# A minibinder for the 3-keto-5-aminohexanoate cleavage protein

The target is the 3-keto-5-aminohexanoate cleavage protein from a Chloroflexota bacterium.

Target sequence: MLIKACLNGSRRQEEHEALPLSPGALASDAIQCRQAGAGAVHIHARGMGGHETLEPDACAAAIEAIRDRCPGLPVGLTTGLWITGNSERRLALVERWTVLPDFASVNFSEAGTNELCTLLLAKGIEIEAGLGSVADARAFVDSGFVERCLRVLVEVEPGVPDPIRTAAIIGRVLEGSGIHLPRVQHGHDAAAWPLLEDALVHGYDARIGLEDTLLMPDGSRAPRNADLVAAAARLASAVVMHPPTLGQGSVGAV

Starting binder sequence: VSIRERIRVKERRLEFLAEKIREFIREILEDEEPSPEEFRRLIRAIQLYAFVYEEWENARRELRRQ

In silico complex, binder last:
């Protein structure tokens, strides 16, 4: 089972003193998260003043720092439309990427996803299809990219009244359309741990990190990303994904 | 966050997992031919419940020492 560490998201430094913004801080957190059990990381690159950016130089600096400290760890970038303000600027910036992430998340609620997915695939960047609603799932089903994505990312927005039900309905749309891609599932804030536990129960992959929650499973403040990942790994270890292999011909005699 | 508050958080997690277990049992009993995955989901939910239950018991034991 994959645990993806989501290191920073759109959070501001004031929200948590351990939030990694610089390439060096991202690299330090990435290696600690790998040691805690993460199989991939997801980041939002930051530029001048700590603002989110898709500028090639800022993305390259973050990716290179992580790869230098933690070779072989898959690195994912956001492509959030809010970062650029419009889809044409986003596409132009991504076109100029030369140090490429291993994967990129694409929100299927956003304008310009078809052109962005086409560009990412042409660059050899794998796609996580971000689905936050039934409408996003339907858009993804109709997109023509279903068989070309690395996985789906079922992500439930903050403030949704029933996050677990929302995730389940998204899944039913995908299953009803014959989509069997690997699934990473997560929620935000109060929904983060419930949706991670739901993912473990269903045998899905999961995501955790300061992007999604500042709290440990018991409600105490999370010290850093690695502590969130370690808690997720402990929960994952408690779950048997498959029955133990019994000895040959060993069945209950009685 | 106090030990009492952490205990209440664990209680909410247990309540959530208990509802999942009830739901999965209901689905299995209503399905004429339950799949192996339906049983695996139930087993995983029970395992996670047992893990959180042990953490809850340990936290309650710690509170009683105070």
């Amino acid at each position: 089972m994959l645990i993806k560490a989501c290191l920073n998201g759109s959070r501001r430094q004031e929200e948590h003193e351990a939030l990694p913004l610089s390439p060096g801080a991202l690299a330090s957190d990435a290696i600690q998260c790998r040691q805690a059990g993460a199989g991939a990381v997801h980041i939002h690159a930051r530029g001048m003043g700590g603002h989110e950016t898709l500028e090639p130089d800022a993305c390259a600096a973050a990716i290179e720092a992580i790869r230098d400290r933690c070779p072989g760890l898959p690195v994912g970038l956001t492509t959030g439309l809010w970062i650029t303000g419009n889809s044409e600027r986003r596409l132009a910036l991504v076109e100029r990427w030369t140090v490429l992430p291993d994967f990129a998340s694409v929100n299927f609620s956003e304008a310009g996803t078809n052109e962005l997915c086409t560009l990412l695939l042409a660059k050899g960047i794998e796609i996580e299809a971000g689905l936050g609603s039934v409408a996003d799932a339907r858009a993804f089903v109709d997109s023509g990219f279903v068989e070309r994505c690395l996985r789906v990312l079922v992500e439930v927005e903050p403030g949704v009244p029933d996050p677990i039900r929302t995730a389940a309905i998204i899944g039913r749309v995908l299953e009803g359309s014959g989509i069997h891609l690997p699934r990473v599932q997560h929620g935000h804030d109060a929904a983060a741990w419930p949706l991670l536990e739901d993912a473990l129960v269903h045998g899905y992959d999961a995501r955790i990190g300061l992007e999604d929650t500042l709290l440990m499973p018991d409600g105490s403040r999370a010290p850093r990303n690695a502590d969130l990942v370690a808690a997720a790994a402990r929960l994952a270890s408690a779950v048997v994904m498959h029955p133990p292999t019994l000895g040959q011909g060993s069945v209950g005699a009685v | 966050v106090s030990i009492r508050e952490r205990i209440r958080v664990k209680e909410r997690r247990l309540e959530f997992l208990a509802e999942k277990i009830r739901e999965f049992i209901r689905e299995i009993l209503e399905d004429e031919e339950p799949s192996p995955e339906e049983f695996r989901r139930l087993i995983r939910a029970i395992q996670l419940y047992a893990f959180v239950y042990e953490e809850w018991e340990n936290a309650r034991r710690e509170l009683r020492r105070q």

All structures and binding effects described here are computed predictions rather than measurements.

## Binder positions 9 and 40

Round 1. Should Val9→Thr be adopted in the binder's first helix, the target is predicted to be held about equally tightly. Valine rests against target Asp218, and threonine, with a similar branched shape, does the same. The added hydroxyl brings no evident benefit, so the starting design remains the template, the best design so far on which each swap is made.

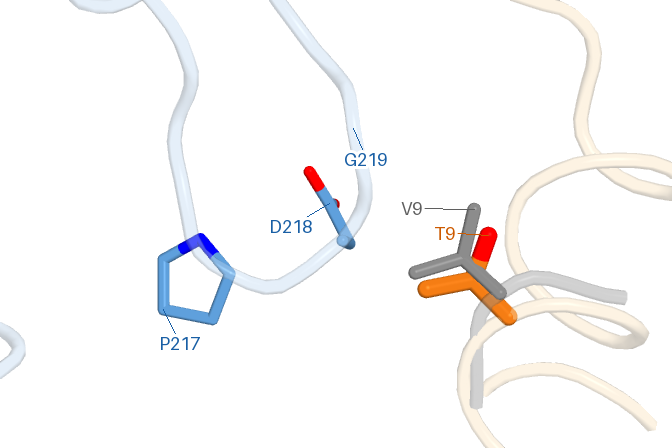
Val9→Thr near target Pro217, Asp218 and Gly219, with the old side chain in gray, the new one in orange and target residues in blue. The close-ups each come from a single predicted structure, whose polar contacts are dashed; some don't hold up in repeat predictions, and the text doesn't count them.

Round 2. Our model estimates that Arg40→Asn, in the second helix, leaves binding essentially unchanged. The arginine has no consistent partner on the target, and the asparagine only grazes target Pro243 and Pro244. Little is lost or gained, and the template keeps Arg40.

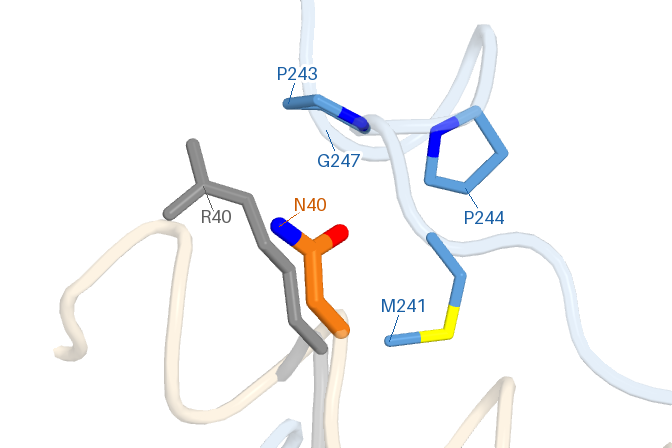
Arg40→Asn with target Met241, Pro243, Pro244 and Gly247.

## The target helix bearing Glu197 and Val201

Round 3. If Arg13→Met goes ahead, the template is expected to remain the better binder. From the first helix, Arg13 forms a salt bridge with target Glu197, whereas methionine simply lies against target Glu197 and Leu235. Binder Phe16 gains contact with target Glu197 and Asp198, and binder Arg44 with target Gly203. This extra packing apparently cannot replace the charge pair, and the swap is dropped.

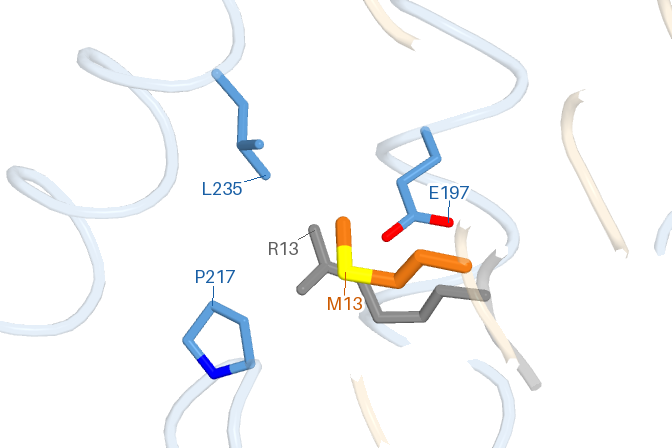
Arg13→Met with target Glu197, Pro217 and Leu235.

Round 4. Leu48→Tyr on this target: probable impairment of binding. Leu48, in the second helix, sits against target Glu197, Leu235 and Val239. Tyrosine keeps these neighbors, adds target Val201 and Ala238, and hydrogen-bonds to Glu197. Elsewhere, binder Phe24 reaches target His202 and binder Arg44 bonds to its backbone, while binder Val9 loses target Asp218. The added contacts do not explain the decline, although a bulky ring may fit this largely aliphatic patch less comfortably. Leu48 stays.

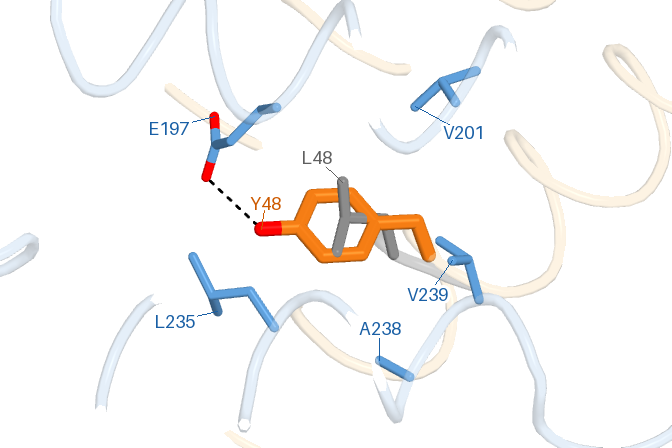
Leu48→Tyr with target Glu197, Val201, Leu235, Ala238 and Val239.

Round 5. The predicted binding call for Arg44→Gln is a large loss. Arg44, in the second helix, hydrogen-bonds to the backbone of target Val201 and lies along both that residue and target Val239. With glutamine, the binder cannot be placed reliably, so its new contacts are unknown. A shorter, neutral side chain plausibly fails to combine that packing with the reach to the backbone. The template retains arginine.

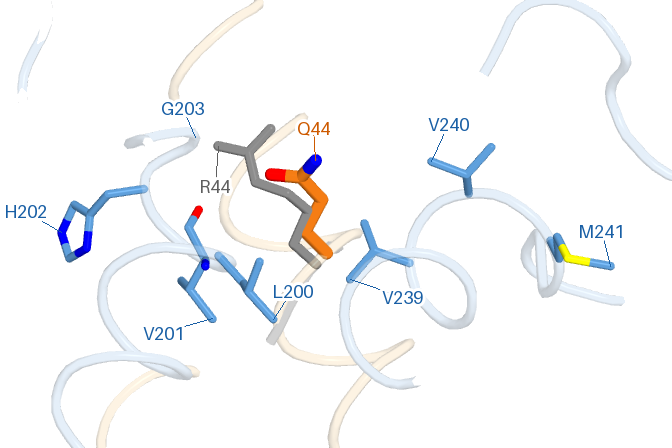
Arg44→Gln with target Leu200 to Gly203 and Val239 to Met241.

Round 6. Should Leu48→Phe be adopted, the target is predicted to be held far more weakly. No dependable bound arrangement emerges to compare with leucine's contacts at target Glu197, Leu235 and Val239. Both aromatic swaps fare poorly, suggesting that shape matters here as well as hydrophobicity. Tyrosine's hydrogen bond may explain its smaller penalty. The template is unchanged.

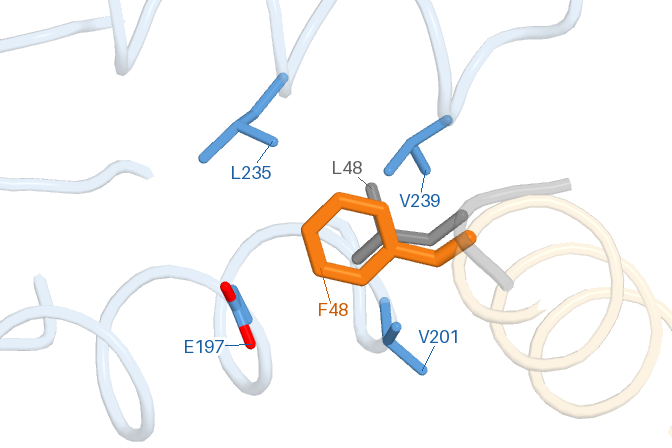
Leu48→Phe with target Glu197, Val201, Leu235 and Val239.

## The target's Asp218 loop and the interface rim

Round 7. Our model estimates that Val9→Asp greatly diminishes binding. Valine's neighbor is target Asp218, so the swap would bring two carboxylates together. Repulsion is a reasonable inference, given that neutral threonine is tolerated, but the modelled complex is too uncertain to confirm it. Val9 is kept.

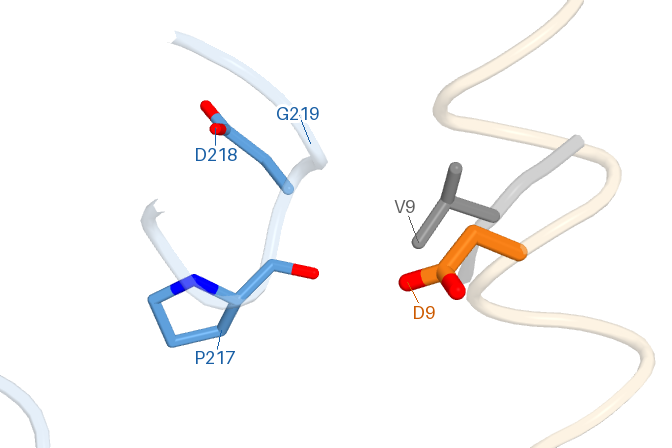
Val9→Asp with target Pro217, Asp218 and Gly219.

Round 8. If Glu55→Trp goes ahead, the template is predicted to be the stronger binder. Glu55, late in the second helix, pairs with target Arg234. Tryptophan gives up that salt bridge and leans on target Pro217 and Leu235. As at binder position 13, nonpolar contact seems a poor exchange for complementary charge, and the swap is set aside.

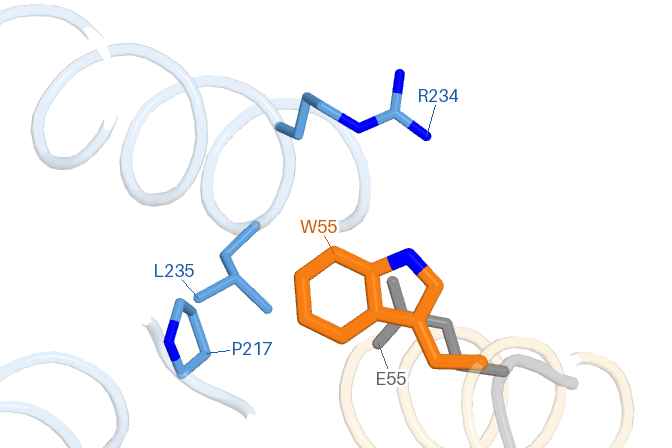
Glu55→Trp with target Pro217, Arg234 and Leu235.

Round 9. Glu37→Thr on this target: probably a wash for binding. Near the start of the second helix, glutamate only brushes target His202, and threonine makes no lasting contact. So marginal an interaction appears dispensable. The template stays as it is.

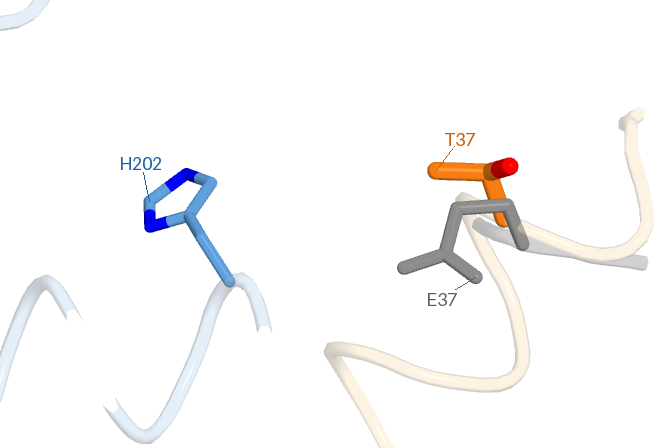
Glu37→Thr with target His202.

Round 10. The computed binding call for Val1→Glu is no appreciable change. In the binder's N-terminal loop, valine touches target Gly219 and Ser220, while glutamate finds no stable partner. These terminal contacts seem to contribute little, and the swap is not carried forward.

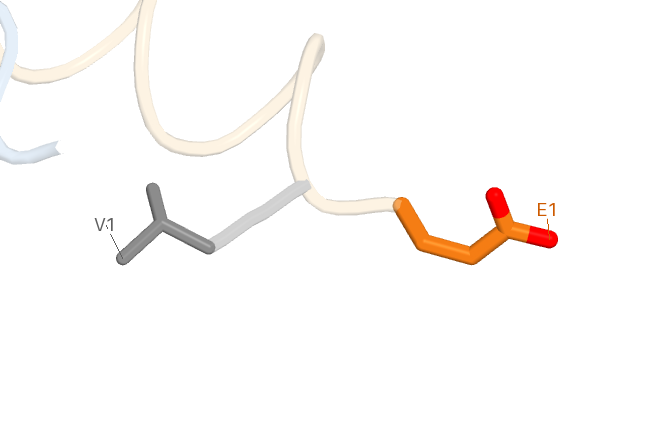
Val1→Glu, with the old binder laid onto the new pose and no target residue near enough to draw.

## The middle of the binder's second helix

Round 11. Should Gln47→Leu be adopted, the target is predicted to be held more tightly. Glutamine touches target Val240 and hydrogen-bonds to its backbone. Leucine instead settles against target Val239, and binder Ile43, one turn away, gains contact with target Met241. This nonpolar stretch may reward hydrophobic burial more than a hydrogen bond for which water can compete. The Leu47 design becomes the template.

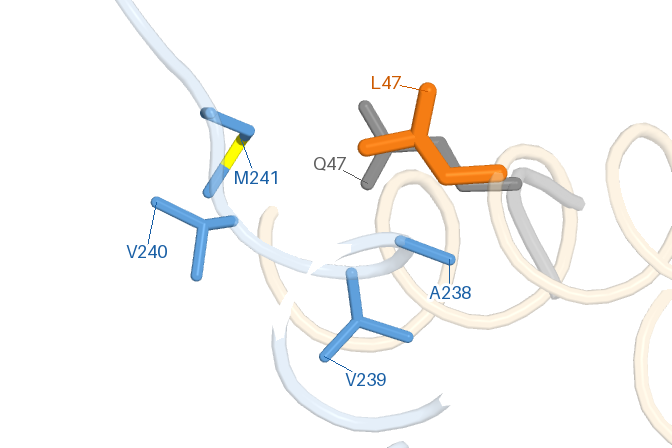
Gln47→Leu with target Ala238, Val239, Val240 and Met241.

Round 12. Our model estimates that Leu48→Val diminishes binding relative to the new template. Valine still meets target Leu235 but no longer reaches target Glu197 or Val239. Being one carbon shorter, it probably leaves the site underfilled, and leucine is retained.

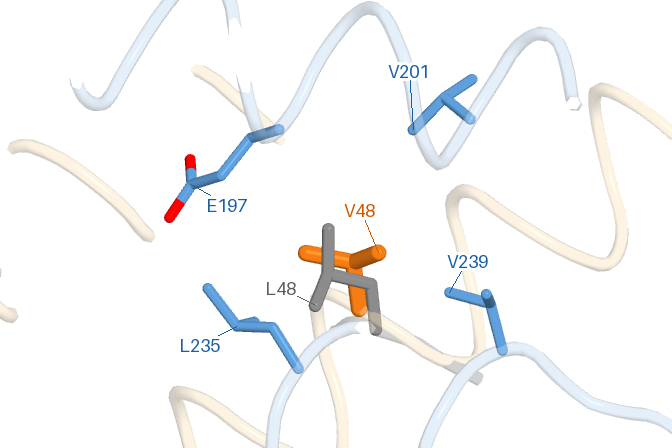
Leu48→Val with target Glu197, Val201, Leu235 and Val239.

Round 13. If Ala45→Tyr goes ahead, the template is expected to stay the better binder. Both side chains contact target Val201, but with tyrosine present, binder Phe24 loses its own contact with that residue. The ring may crowd a spot where the two binder helices converge on one valine. A new contact between binder Arg13 and target Pro217 does not compensate, and Ala45 stays.

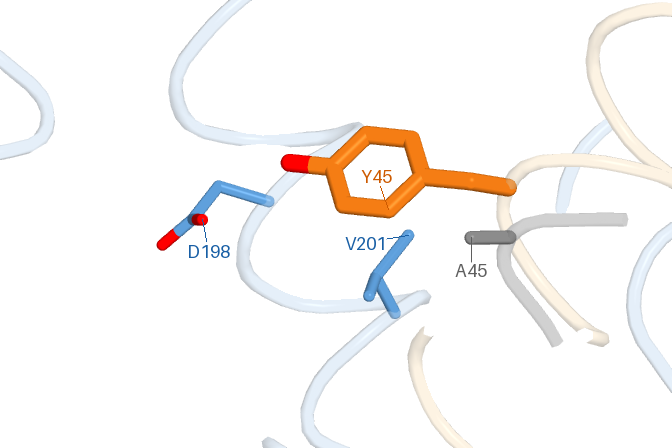
Ala45→Tyr with target Asp198 and Val201.

Round 14. Arg41→Lys on this target: a probable wash in modelled binding. In the current template the arginine lies against target Val201, whereas lysine lies against target His202. Either long, positively charged side chain seems to serve, so the template is left unaltered.

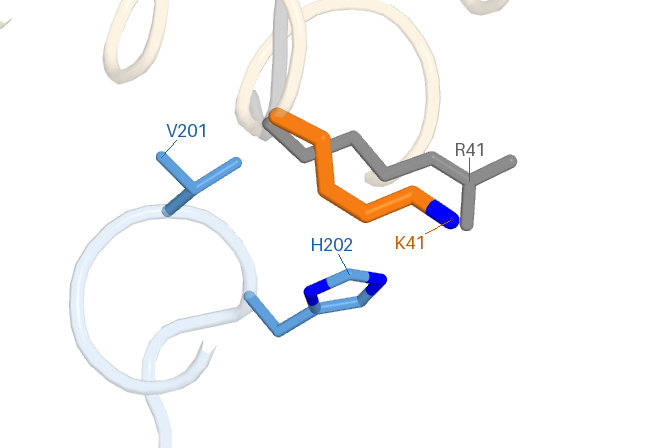
Arg41→Lys with target Val201 and His202.

Round 15. The predicted binding call for Leu48→Ala is a loss. Leucine's packing against target Glu197, Leu235 and Val239 gives way to glancing contact with target Val201, Leu235 and Val239. With both smaller and aromatic replacements disfavored, the site appears matched to leucine's size and shape. The swap is discarded.

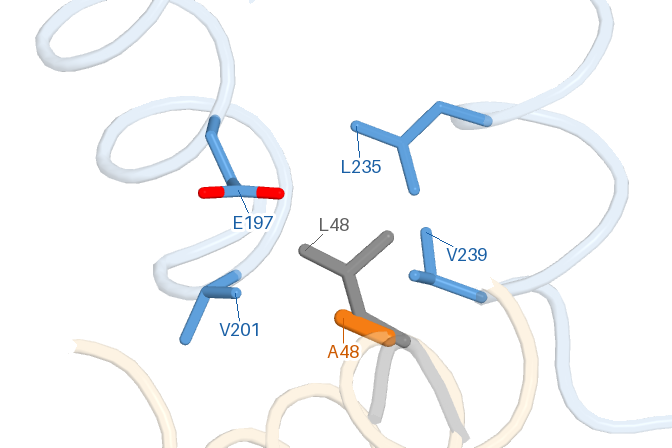
Leu48→Ala with target Glu197, Val201, Leu235 and Val239.

## The binder's first helix beside target Asp218

Round 16. Should Lys10→Ile be adopted, the target is predicted to be held far more tightly. Lysine only skims target Asp218 and, despite its opposite charge, forms no salt bridge with it. Isoleucine packs against that residue, and its neighbors engage too: binder Val9 reaches target Gly219, while binder Arg13 touches target Pro217 and hydrogen-bonds to its backbone. A compact, less flexible side chain may help the helix seat against the whole loop. The swap joins the template.

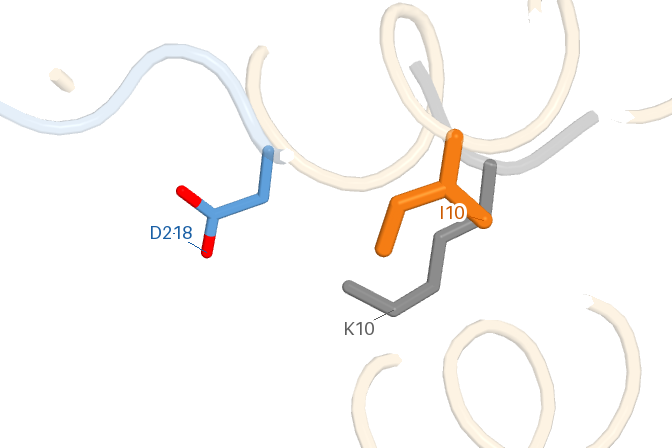
Lys10→Ile with target Asp218.

## The whole interface

The best design carries Lys10→Ile/Gln47→Leu and is predicted to bind far better than the starting design, with a confidently modelled interface.

Final binder sequence: VSIRERIRVIERRLEFLAEKIREFIREILEDEEPSPEEFRRLIRAILLYAFVYEEWENARRELRRQ

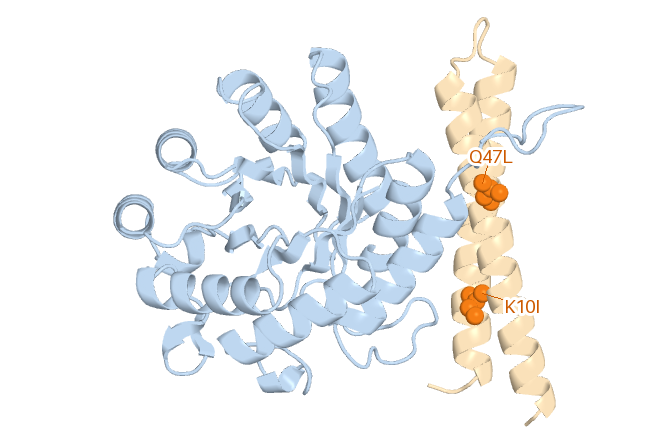
The final complex, with the target in pale blue, the binder in pale orange and the side chains from Lys10→Ile/Gln47→Leu as orange spheres.

The predictions favor a binder that engages both the target's Pro217 to Gly219 loop and its nonpolar surface around Val201, Leu235 and Val239. On the binder's first helix, they favor isoleucine at 10, a small neutral residue such as valine or threonine at 9, and arginine at 13 to link target Glu197 with the loop backbone. On the second, they favor leucine at 47 and 48, a small alanine at 45, and arginine at 44 to reach the backbone of target Val201. Binder Arg6 and Lys20 pair with target Asp218 and Asp198, respectively, and binder Phe16, Phe24 and Phe51 add packing, though no swap tests their importance.

The predictions argue against aspartate at binder position 9, an aromatic or undersized residue at 48, a bulky ring at 45 and glutamine at 44. They also disfavor the nonpolar replacements tried for binder Arg13 and Glu55, although the Glu55 salt bridge is absent from the final modelled interface. Binder positions 1, 37, 40 and 41 each tolerate the one swap tried. Overall, well-fitted aliphatic side chains alongside preserved charge pairs fare better in these models than added bulk.